# An antibody Fv against a bacterial ribosome-associated protein

The starting design was an antibody Fv whose heavy and light chain loops lay across a largely helical face of a bacterial ribosome-associated protein.

Target sequence: MPPRSPIPQPVIVRAVPIELCQFLKFGGLTGTGGEAKQVISQGLVTLNGTVETQKRKKLLAGDQVTYDGKTLVVALA

Starting design: VH: QVQLVQSGAEVKKPGASVKVSCKGSGYTSTDSYIHWVRQAPGQRLEWIGEILPAVSLTKYNQKFKGRVTLTVDISASTAYMELSSLRSEDTAVYYCAREDDSTGIDIWGQGTLVTVSS VL: DVVMTQSPLSLPVTPGEPASISCRSSQSLLLSNGSSSLNWYLQKPGQSPQLLIYGGSNRFSGVPDRFSGSGSGTDFTLKISRVEAEDVGVYYCMQHRNRTYTFGQGTKVEIK

The two are predicted to dock like this:
């Protein structure tokens, strides 16, 4: 299924760095942190267009995360 | 052994606030979300919110927005839930619970009864 | 909001007989990796909830194999192959998809 909206949706966080697994859960792409870690380790998540398997990869403002056809961008408050 | 031990029962009047504590042991708290869930008498379980202690990252059920504050004291391994502007319908047992990476919410505290009566 | 609907709400059982509890969600709980964001809990009388099944079908550590979960997407079932006296209590399904956590109404299982 092609993505319906390739335009990244901002997700505001109070501080960076934030870990990839924390961001997936916080942004609502997964329901738990454990689910986030699973899908990352399975290679189902891209960071800035590249598959990322490091569950605790540190993200900074402007980083784009894609999973399940949705793209979120880290936005610092 | 993972354990969550909560503070004791509270009796409050409408309009007051309550702060329930949840002390954890037997696990590394930096990566584990702590959830708060309540259960009014004879009612279903209801999610209140969650906190990730390491960065104090919080998310709340919109039903409680503006009345609930989740905090943590990492050095004491203790999470707190404060609920303000109490109403009689807030009478419930309040639970804290830990999220595990593999299973989700798996370990629950013993519960804290909060009674709101005039 | 995701609405979770359990049936039946009350389930009297005879010890040694099977029991089946249904849980339906208003939205799909399926993740891209094939698992479902659904857990089952048992709350025994006077106790905190305890985890039985996670991810729709995975038994939590220490849970007897008479408990099984099945289903995917929107329709889920918890089965107890042979009910024992210690299985009495209220069973809840819980979804954790898309930033929300909601529970079903609960199914009270009791020995008749």
């Amino acid at each position: 299924m092609p993505p319906r909206s390739p335009i990244p949706q901002p997700v505001i966080v109070r501080a960076v760095p934030i870990e990839l697994c924390q961001f997936l859960k916080f942004g609502g792409l997964t329901g738990t942190g454990g689910e986030a870690k699973q899908v990352i380790s399975q290679g189902l998540v891209t960071l800035n267009g590249t598959v990322e398997t490091q569950k605790r990869k540190k993200l900074l403002a402007g980083d784009q995360v894609t999973y399940d056809g949705k793209t979120l961008v880290v936005a610092l408050a | 052994q993972v354990q969550l031990v909560q503070s004791g029962a509270e009796v409050k009047k409408p309009g007051a606030s309550v702060k329930v504590s949840c002390k954890g042991s037997g696990y590394t708290s930096t990566d584990s979300y702590i959830h708060w869930v309540r259960q009014a008498p004879g009612q279903r379980l209801e999610w209140i919110g969650e906190i990730l202690p390491a960065v104090s990252l919080t998310k709340y059920n919109q039903k409680f927005k503006g009345r609930v504050t989740l905090t943590v004291d990492i050095s004491a391994s203790t999470a707190y839930m404060e609920l303000s502007s109490l109403r009689s319908e807030d009478t419930a047992v309040y639970y804290c619970a830990r999220e595990d990476d593999s299973t989700g919410i798996d370990i629950w505290g013993q519960g804290t009864l909060v009674t709101v009566s005039s | 909001d995701v609405v979770m609907t359990q049936s039946p709400l009350s389930l009297p059982v005879t010890p040694g007989e099977p029991a089946s509890i249904s849980c339906r969600s208003s939205q799909s709980l399926l993740l891209s990796n094939g698992s479902s964001s659904l857990n089952w809990y048992l709350q025994k009388p006077g106790q905190s909830p305890q985890l039985l099944i996670y991810g729709g079908s995975n038994r939590f550590s220490g849970v007897p194999d008479r408990f099984s979960g099945s289903g995917s997407g929107t329709d889920f079932t918890l089965k107890i192959s042979r009910v024992e006296a210690e299985d009495v209590g209220v069973y809840y399904c819980m979804q954790h998809r898309n930033r929300t956590y909601t529970f079903g109404q609960g199914t009270k299982v009791e020995i008749k």

All structures and changes in binding described here were computed, and none was checked by experiment. Residues are numbered sequentially along each chain, not by an antibody scheme.

Target Lys25 formed salt bridges with heavy Glu50 and Glu99, lay against heavy Tyr33 and hydrogen-bonded to light Tyr101. Heavy Asp31 and Asp101 paired with target Arg56 and Lys37, respectively, while heavy Leu52 and Leu57 covered target Gln22 and Phe26. The light chain also reached target Gly28, Thr32 and Glu35. Each trial was compared with the parent sequence, meaning the best design up to that point.

## Trial 1: heavy L57V/D101Y

Heavy Leu57 in CDR-H2 had rested on target Phe26, and heavy Asp101 in CDR-H3 had formed a salt bridge with target Lys37. The double mutant was a far poorer predicted binder. It could not be placed reliably on the target; lost charge pairing and reduced packing were both plausible causes.

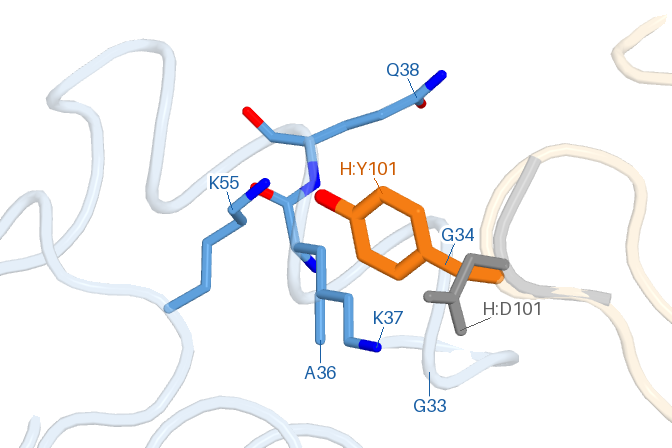
Heavy D101Y laid onto the earlier pose, with the old side chain gray, the new one orange and target residues, including Gly34 and Lys37, blue. These views use one predicted model apiece and draw its polar contacts as dashes; the text follows the consensus of the predictions, so the two can differ.

## Trial 2: heavy L57N

Heavy Leu57, the neighbor of target Phe26, became asparagine. The mutation was predicted to be neutral and was not kept. Asn57 touched target Phe26 and Val13 and hydrogen-bonded to the Arg14 backbone, while heavy Val55 met target Ala15. These gains may have merely offset the loss of hydrophobic surface.

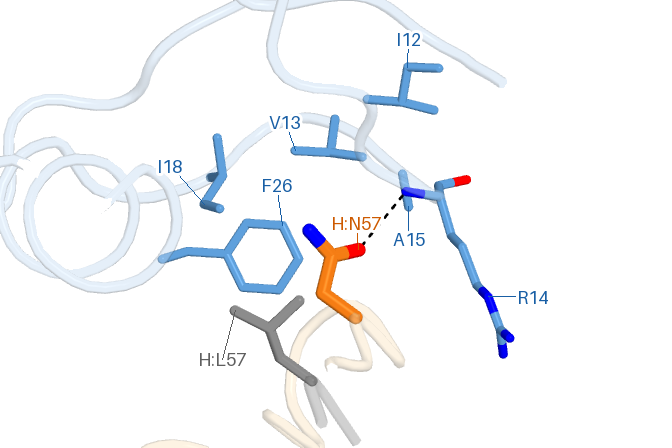
Heavy L57N with target Val13, Arg14, Ala15 and Phe26.

## Trial 3: light S35N

Light Ser35 in CDR-L1 had made no lasting contact with the target. Asparagine here was predicted to strengthen binding, and it entered the parent sequence. Asn35 hydrogen-bonded to target Gln38, probably because its longer side chain could reach a partner that serine could not. Two amides pair readily, since each can donate and accept hydrogen bonds.

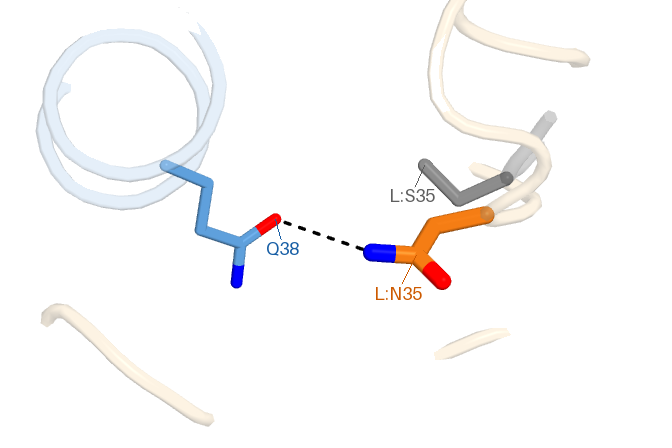
Light S35N with target Gln38.

## Trial 4: heavy S56Q

Glutamine replaced heavy Ser56, a CDR-H2 residue that only grazed target Arg14. The predicted effect was negative. Gln56 was just as loosely engaged, although elsewhere heavy Tyr33 and Asp101 gained hydrogen bonds to target Gln22 and Thr32, and light His96 met target Gly31. The contacts did not explain the decline.

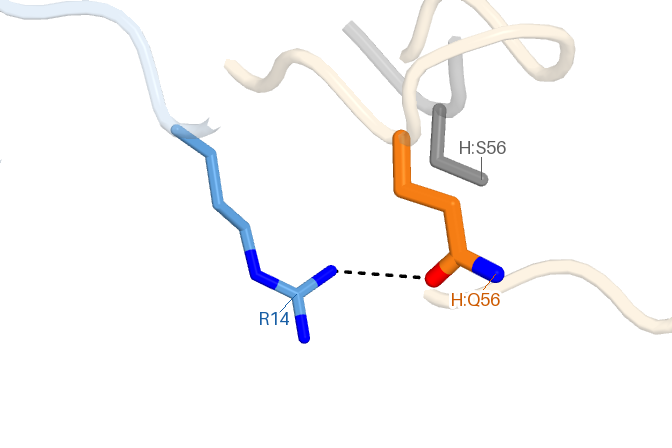
Heavy S56Q with target Arg14.

## Trial 5: heavy K59T/G104S

Heavy Lys59 in CDR-H2 had hydrogen-bonded to the backbone of target Lys25 and leaned on Phe26; heavy Gly104 in CDR-H3 had no stable target contact. The variant greatly outperformed the parent sequence in silico, and both mutations were carried forward.

Thr59 only brushed target Phe26, and Ser104 target Thr32, so their contacts hardly accounted for the gain. Removing a positive charge near target Lys25 may have helped, as may stiffening CDR-H3 by replacing a glycine. Neither mutation was tested alone.

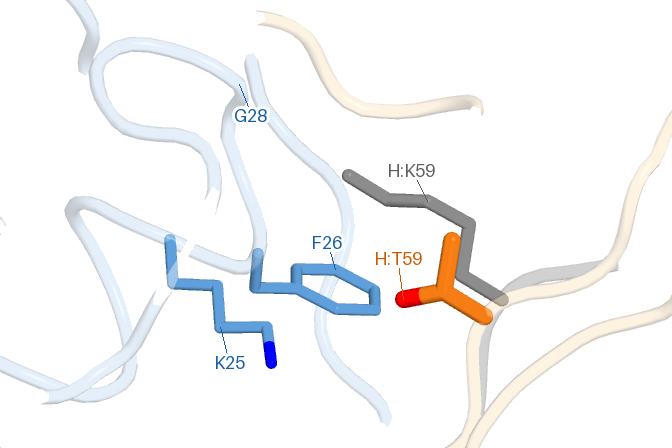
Heavy K59T with target Lys25, Phe26 and Gly28.

## Trial 6: heavy Y33H

Heavy Tyr33 in CDR-H1, which lay against target Lys25, became histidine. This was predicted to weaken binding sharply. His33 still touched the lysine, and heavy Asp101 gained a backbone hydrogen bond with target Gly34. However, heavy Glu99 lost its contacts with target Thr32 and Gly33, and light Ser37 its bond to target Glu35. The larger tyrosine ring may have supported the surrounding polar network.

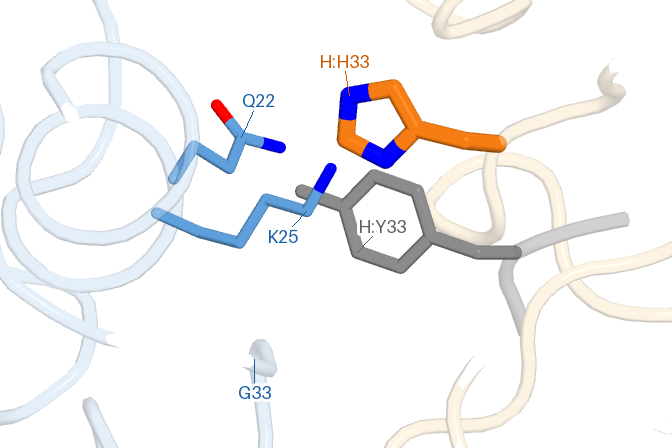
Heavy Y33H with target Gln22, Lys25 and Gly33.

## Trial 7: heavy E99L

Heavy Glu99 in CDR-H3 had paired with target Lys25, touched Thr32 and hydrogen-bonded to the Gly33 backbone. Leucine was predicted to be strongly deleterious. No dependable model of the complex emerged, but a hydrocarbon side chain can supply neither the salt bridge nor the hydrogen bond, which was the likely reason.

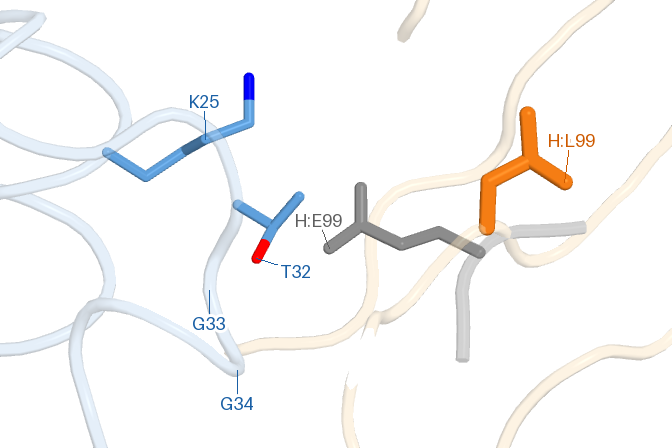
Heavy E99L with target Lys25, Thr32 and Gly33.

## Trial 8: heavy D101Y/light R99G

Heavy Asp101 had lain against target Gly34 and paired with Lys37, while light Arg99 in CDR-L3 had hydrogen-bonded to the backbone of target Phe26 and covered Gly28. Together the mutations had a large negative predicted effect. The binding geometry was left uncertain, and the loss of either side chain's interactions could have been responsible.

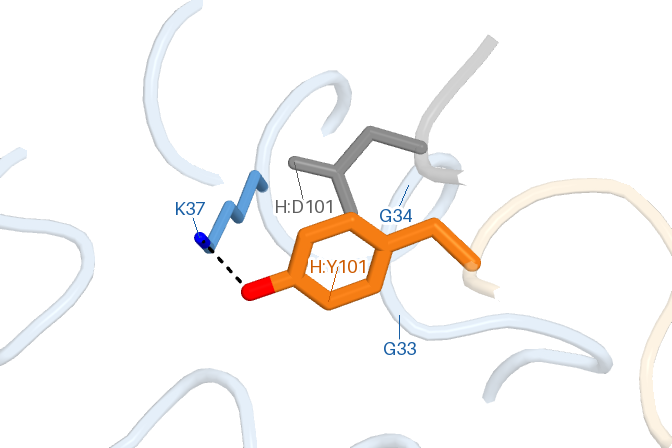
Heavy D101Y with target Gly33, Gly34 and Lys37.

## Trial 9: light Y101F

Light Tyr101 in CDR-L3, which by now sat against target Gly31 and hydrogen-bonded to its backbone, became phenylalanine. The result was a better predicted binder and became the parent sequence. Phe101 kept the packing without the hydrogen bond. The ring was apparently the useful part, and the hydroxyl may have cost more to strip of water than its bond repaid.

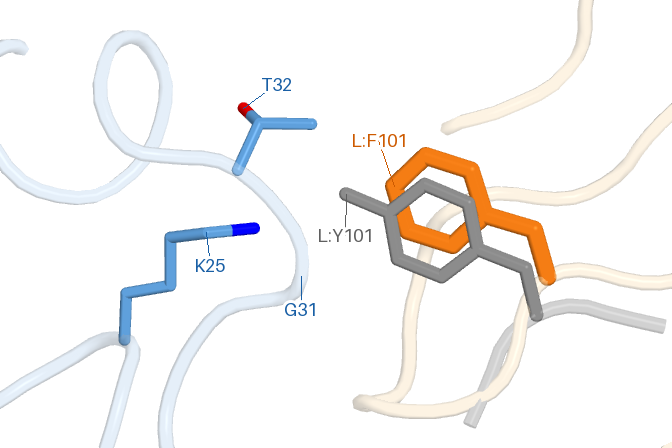
Light Y101F with target Lys25, Gly31 and Thr32.

## Trial 10: light H96S

Light His96 in CDR-L3 had pressed against target Thr32 and hydrogen-bonded to Glu35. With serine in its place, the design underperformed in silico. Ser96 only skimmed target Gly31, Thr32 and Glu35, and light Arg99 traded its contact with target Gly28 for a bond to the Lys25 backbone. Serine was probably too short to fill either of histidine's roles.

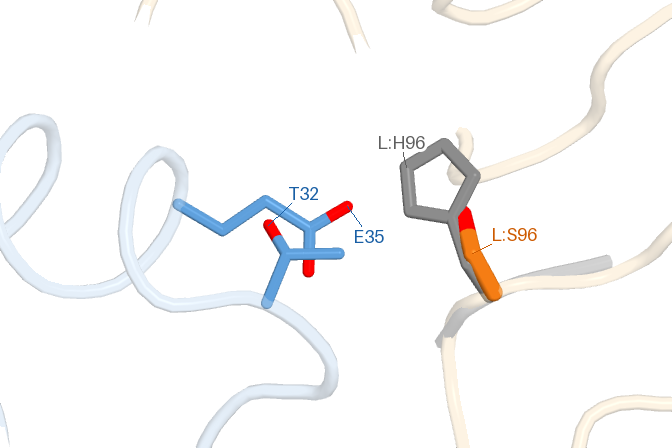
Light H96S with target Thr32 and Glu35.

## Trial 11: heavy E50M/light S37G

Heavy Glu50 in CDR-H2 had formed a salt bridge with target Lys25, and light Ser37 in CDR-L1 a hydrogen bond with target Glu35. Changing both was predicted to weaken binding greatly. Met50 scarcely reached the lysine, and Gly37 had no steady partner. CDR-H3 contacts also shifted: heavy Glu99 let go of target Thr32 and Gly33, which heavy Asp101 took up while losing its packing against target Lys37. Either missing polar interaction could have unsettled the site.

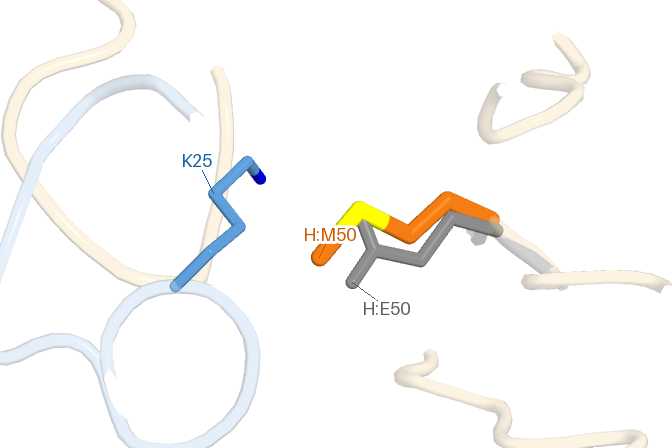
Heavy E50M with target Lys25, the old binder laid onto the new pose.

## Trial 12: light N33D/H96Y

Light Asn33 in CDR-L1 had hydrogen-bonded to target Gln42, and light His96 had engaged target Thr32 and Glu35. This pair of mutations gave a much poorer predicted binder. Asp33 lost its bond and only grazed target Gln38, while Tyr96 kept the Thr32 contact without bonding to Glu35. Among other shifts, light Ser32 parted from target Tyr67, and heavy Asp31 came close to the like charge of target Glu19. The lost hydrogen bonds probably mattered, though the two mutations' shares could not be separated.

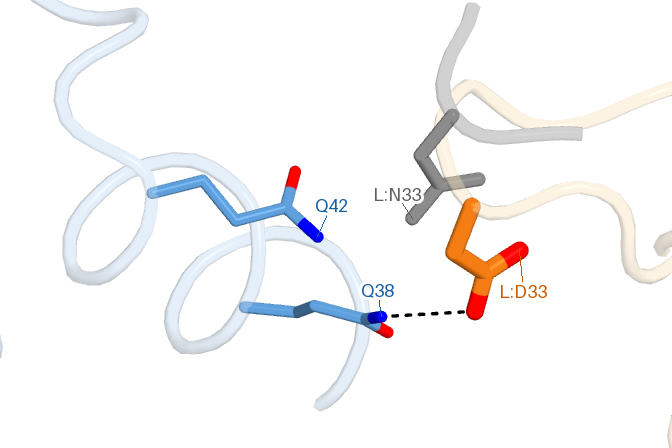
Light N33D with target Gln38 and Gln42, the old binder laid onto the new pose.

## Trial 13: heavy D101Y/light N33D

Heavy Asp101 had contacted target Gly34 and Lys37, and light Asn33 had bonded to target Gln42. The combination was predicted to be highly deleterious, and its position on the target remained unresolved. All three variants containing D101Y fared this way, which suggested a need for the small, acidic partner of Lys37, although that mutation never appeared alone.

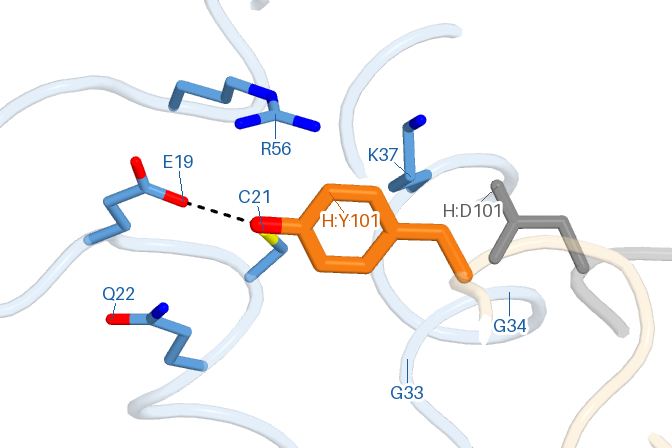
Heavy D101Y with target residues including Gln22, Gly34, Lys37 and Arg56.

## Trial 14: heavy D31S/light R99G

Heavy Asp31 in CDR-H1 had paired with target Arg56, and light Arg99 had rested on target Gly28. In silico, the double mutant underperformed by a wide margin. Ser31 made no lasting contact, Gly99 only brushed target Thr30 and Gly31, and light Phe101 came away from target Gly31. The missing salt bridge, a more flexible CDR-L3, or both may have been the cause.

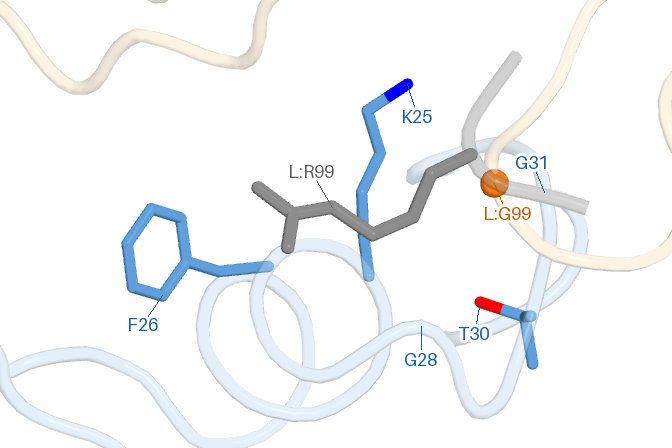
Light R99G with target Phe26, Gly28, Thr30 and Gly31.

## Trial 15: heavy D31Q

Glutamine replaced heavy Asp31, the salt-bridge partner of target Arg56. The predicted effect was neutral, and the parent sequence stood. Gln31 made only glancing contact with the arginine, so the salt bridge appeared dispensable, perhaps because an acid here could also be repelled by target Glu19. This cast suspicion on light R99G in trial 14 without proving it, since serine and glutamine need not behave alike.

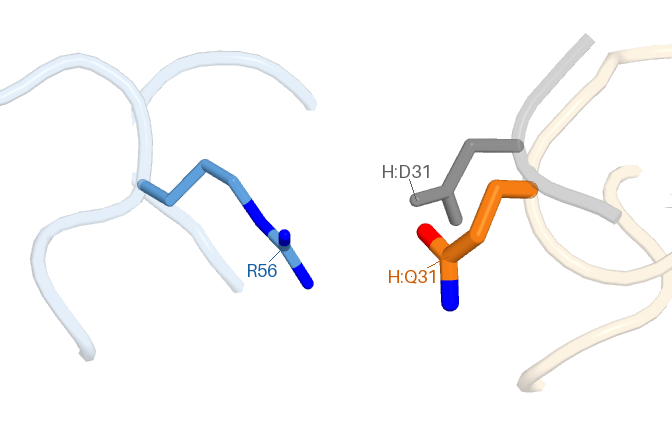
Heavy D31Q with target Arg56.

## The final design and the target's preferences

The best design came from trial 9 and carried heavy K59T/G104S and light S35N/Y101F. It was a far better predicted binder than the start, with a confidently modelled interface.

Final design: VH: QVQLVQSGAEVKKPGASVKVSCKGSGYTSTDSYIHWVRQAPGQRLEWIGEILPAVSLTTYNQKFKGRVTLTVDISASTAYMELSSLRSEDTAVYYCAREDDSTSIDIWGQGTLVTVSS VL: DVVMTQSPLSLPVTPGEPASISCRSSQSLLLSNGNSSLNWYLQKPGQSPQLLIYGGSNRFSGVPDRFSGSGSGTDFTLKISRVEAEDVGVYYCMQHRNRTFTFGQGTKVEIK

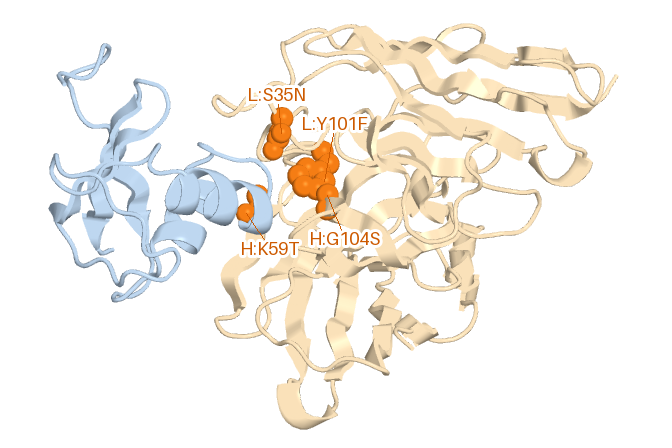
The whole final complex, with the target pale blue, the binder pale orange and side chains that differ from the start as orange spheres.

The predictions favored acidic side chains facing the target's lysines: heavy Glu50 and Glu99 at Lys25, flanked by the ring of heavy Tyr33, and heavy Asp101 at Lys37. The evidence was most direct for Glu99 and Tyr33, which were mutated singly. Threonine at heavy 59 and serine at heavy 104 were favored as a pair, while heavy 31 tolerated glutamine and heavy 57 asparagine.

From the light chain, the predictions favored polar groups with enough reach, notably Asn35 for target Gln38 and His96 for target Glu35, and a plain aromatic ring at position 101 over target Gly31. Light Ser32, Asn33, Ser37, Arg97 and Arg99 extended the modelled interface to target Tyr67, Gln42, Glu35, Asp68 and Gly28, respectively.

The changes to avoid, by these predictions, were hydrophobic or aromatic replacements for the lysine-facing acids, smaller side chains at heavy 33 or light 96, and glutamine at heavy 56. On the weaker evidence of double mutants, the same went for aspartate at light 33, tyrosine at light 96 and glycine at light 37 or 99.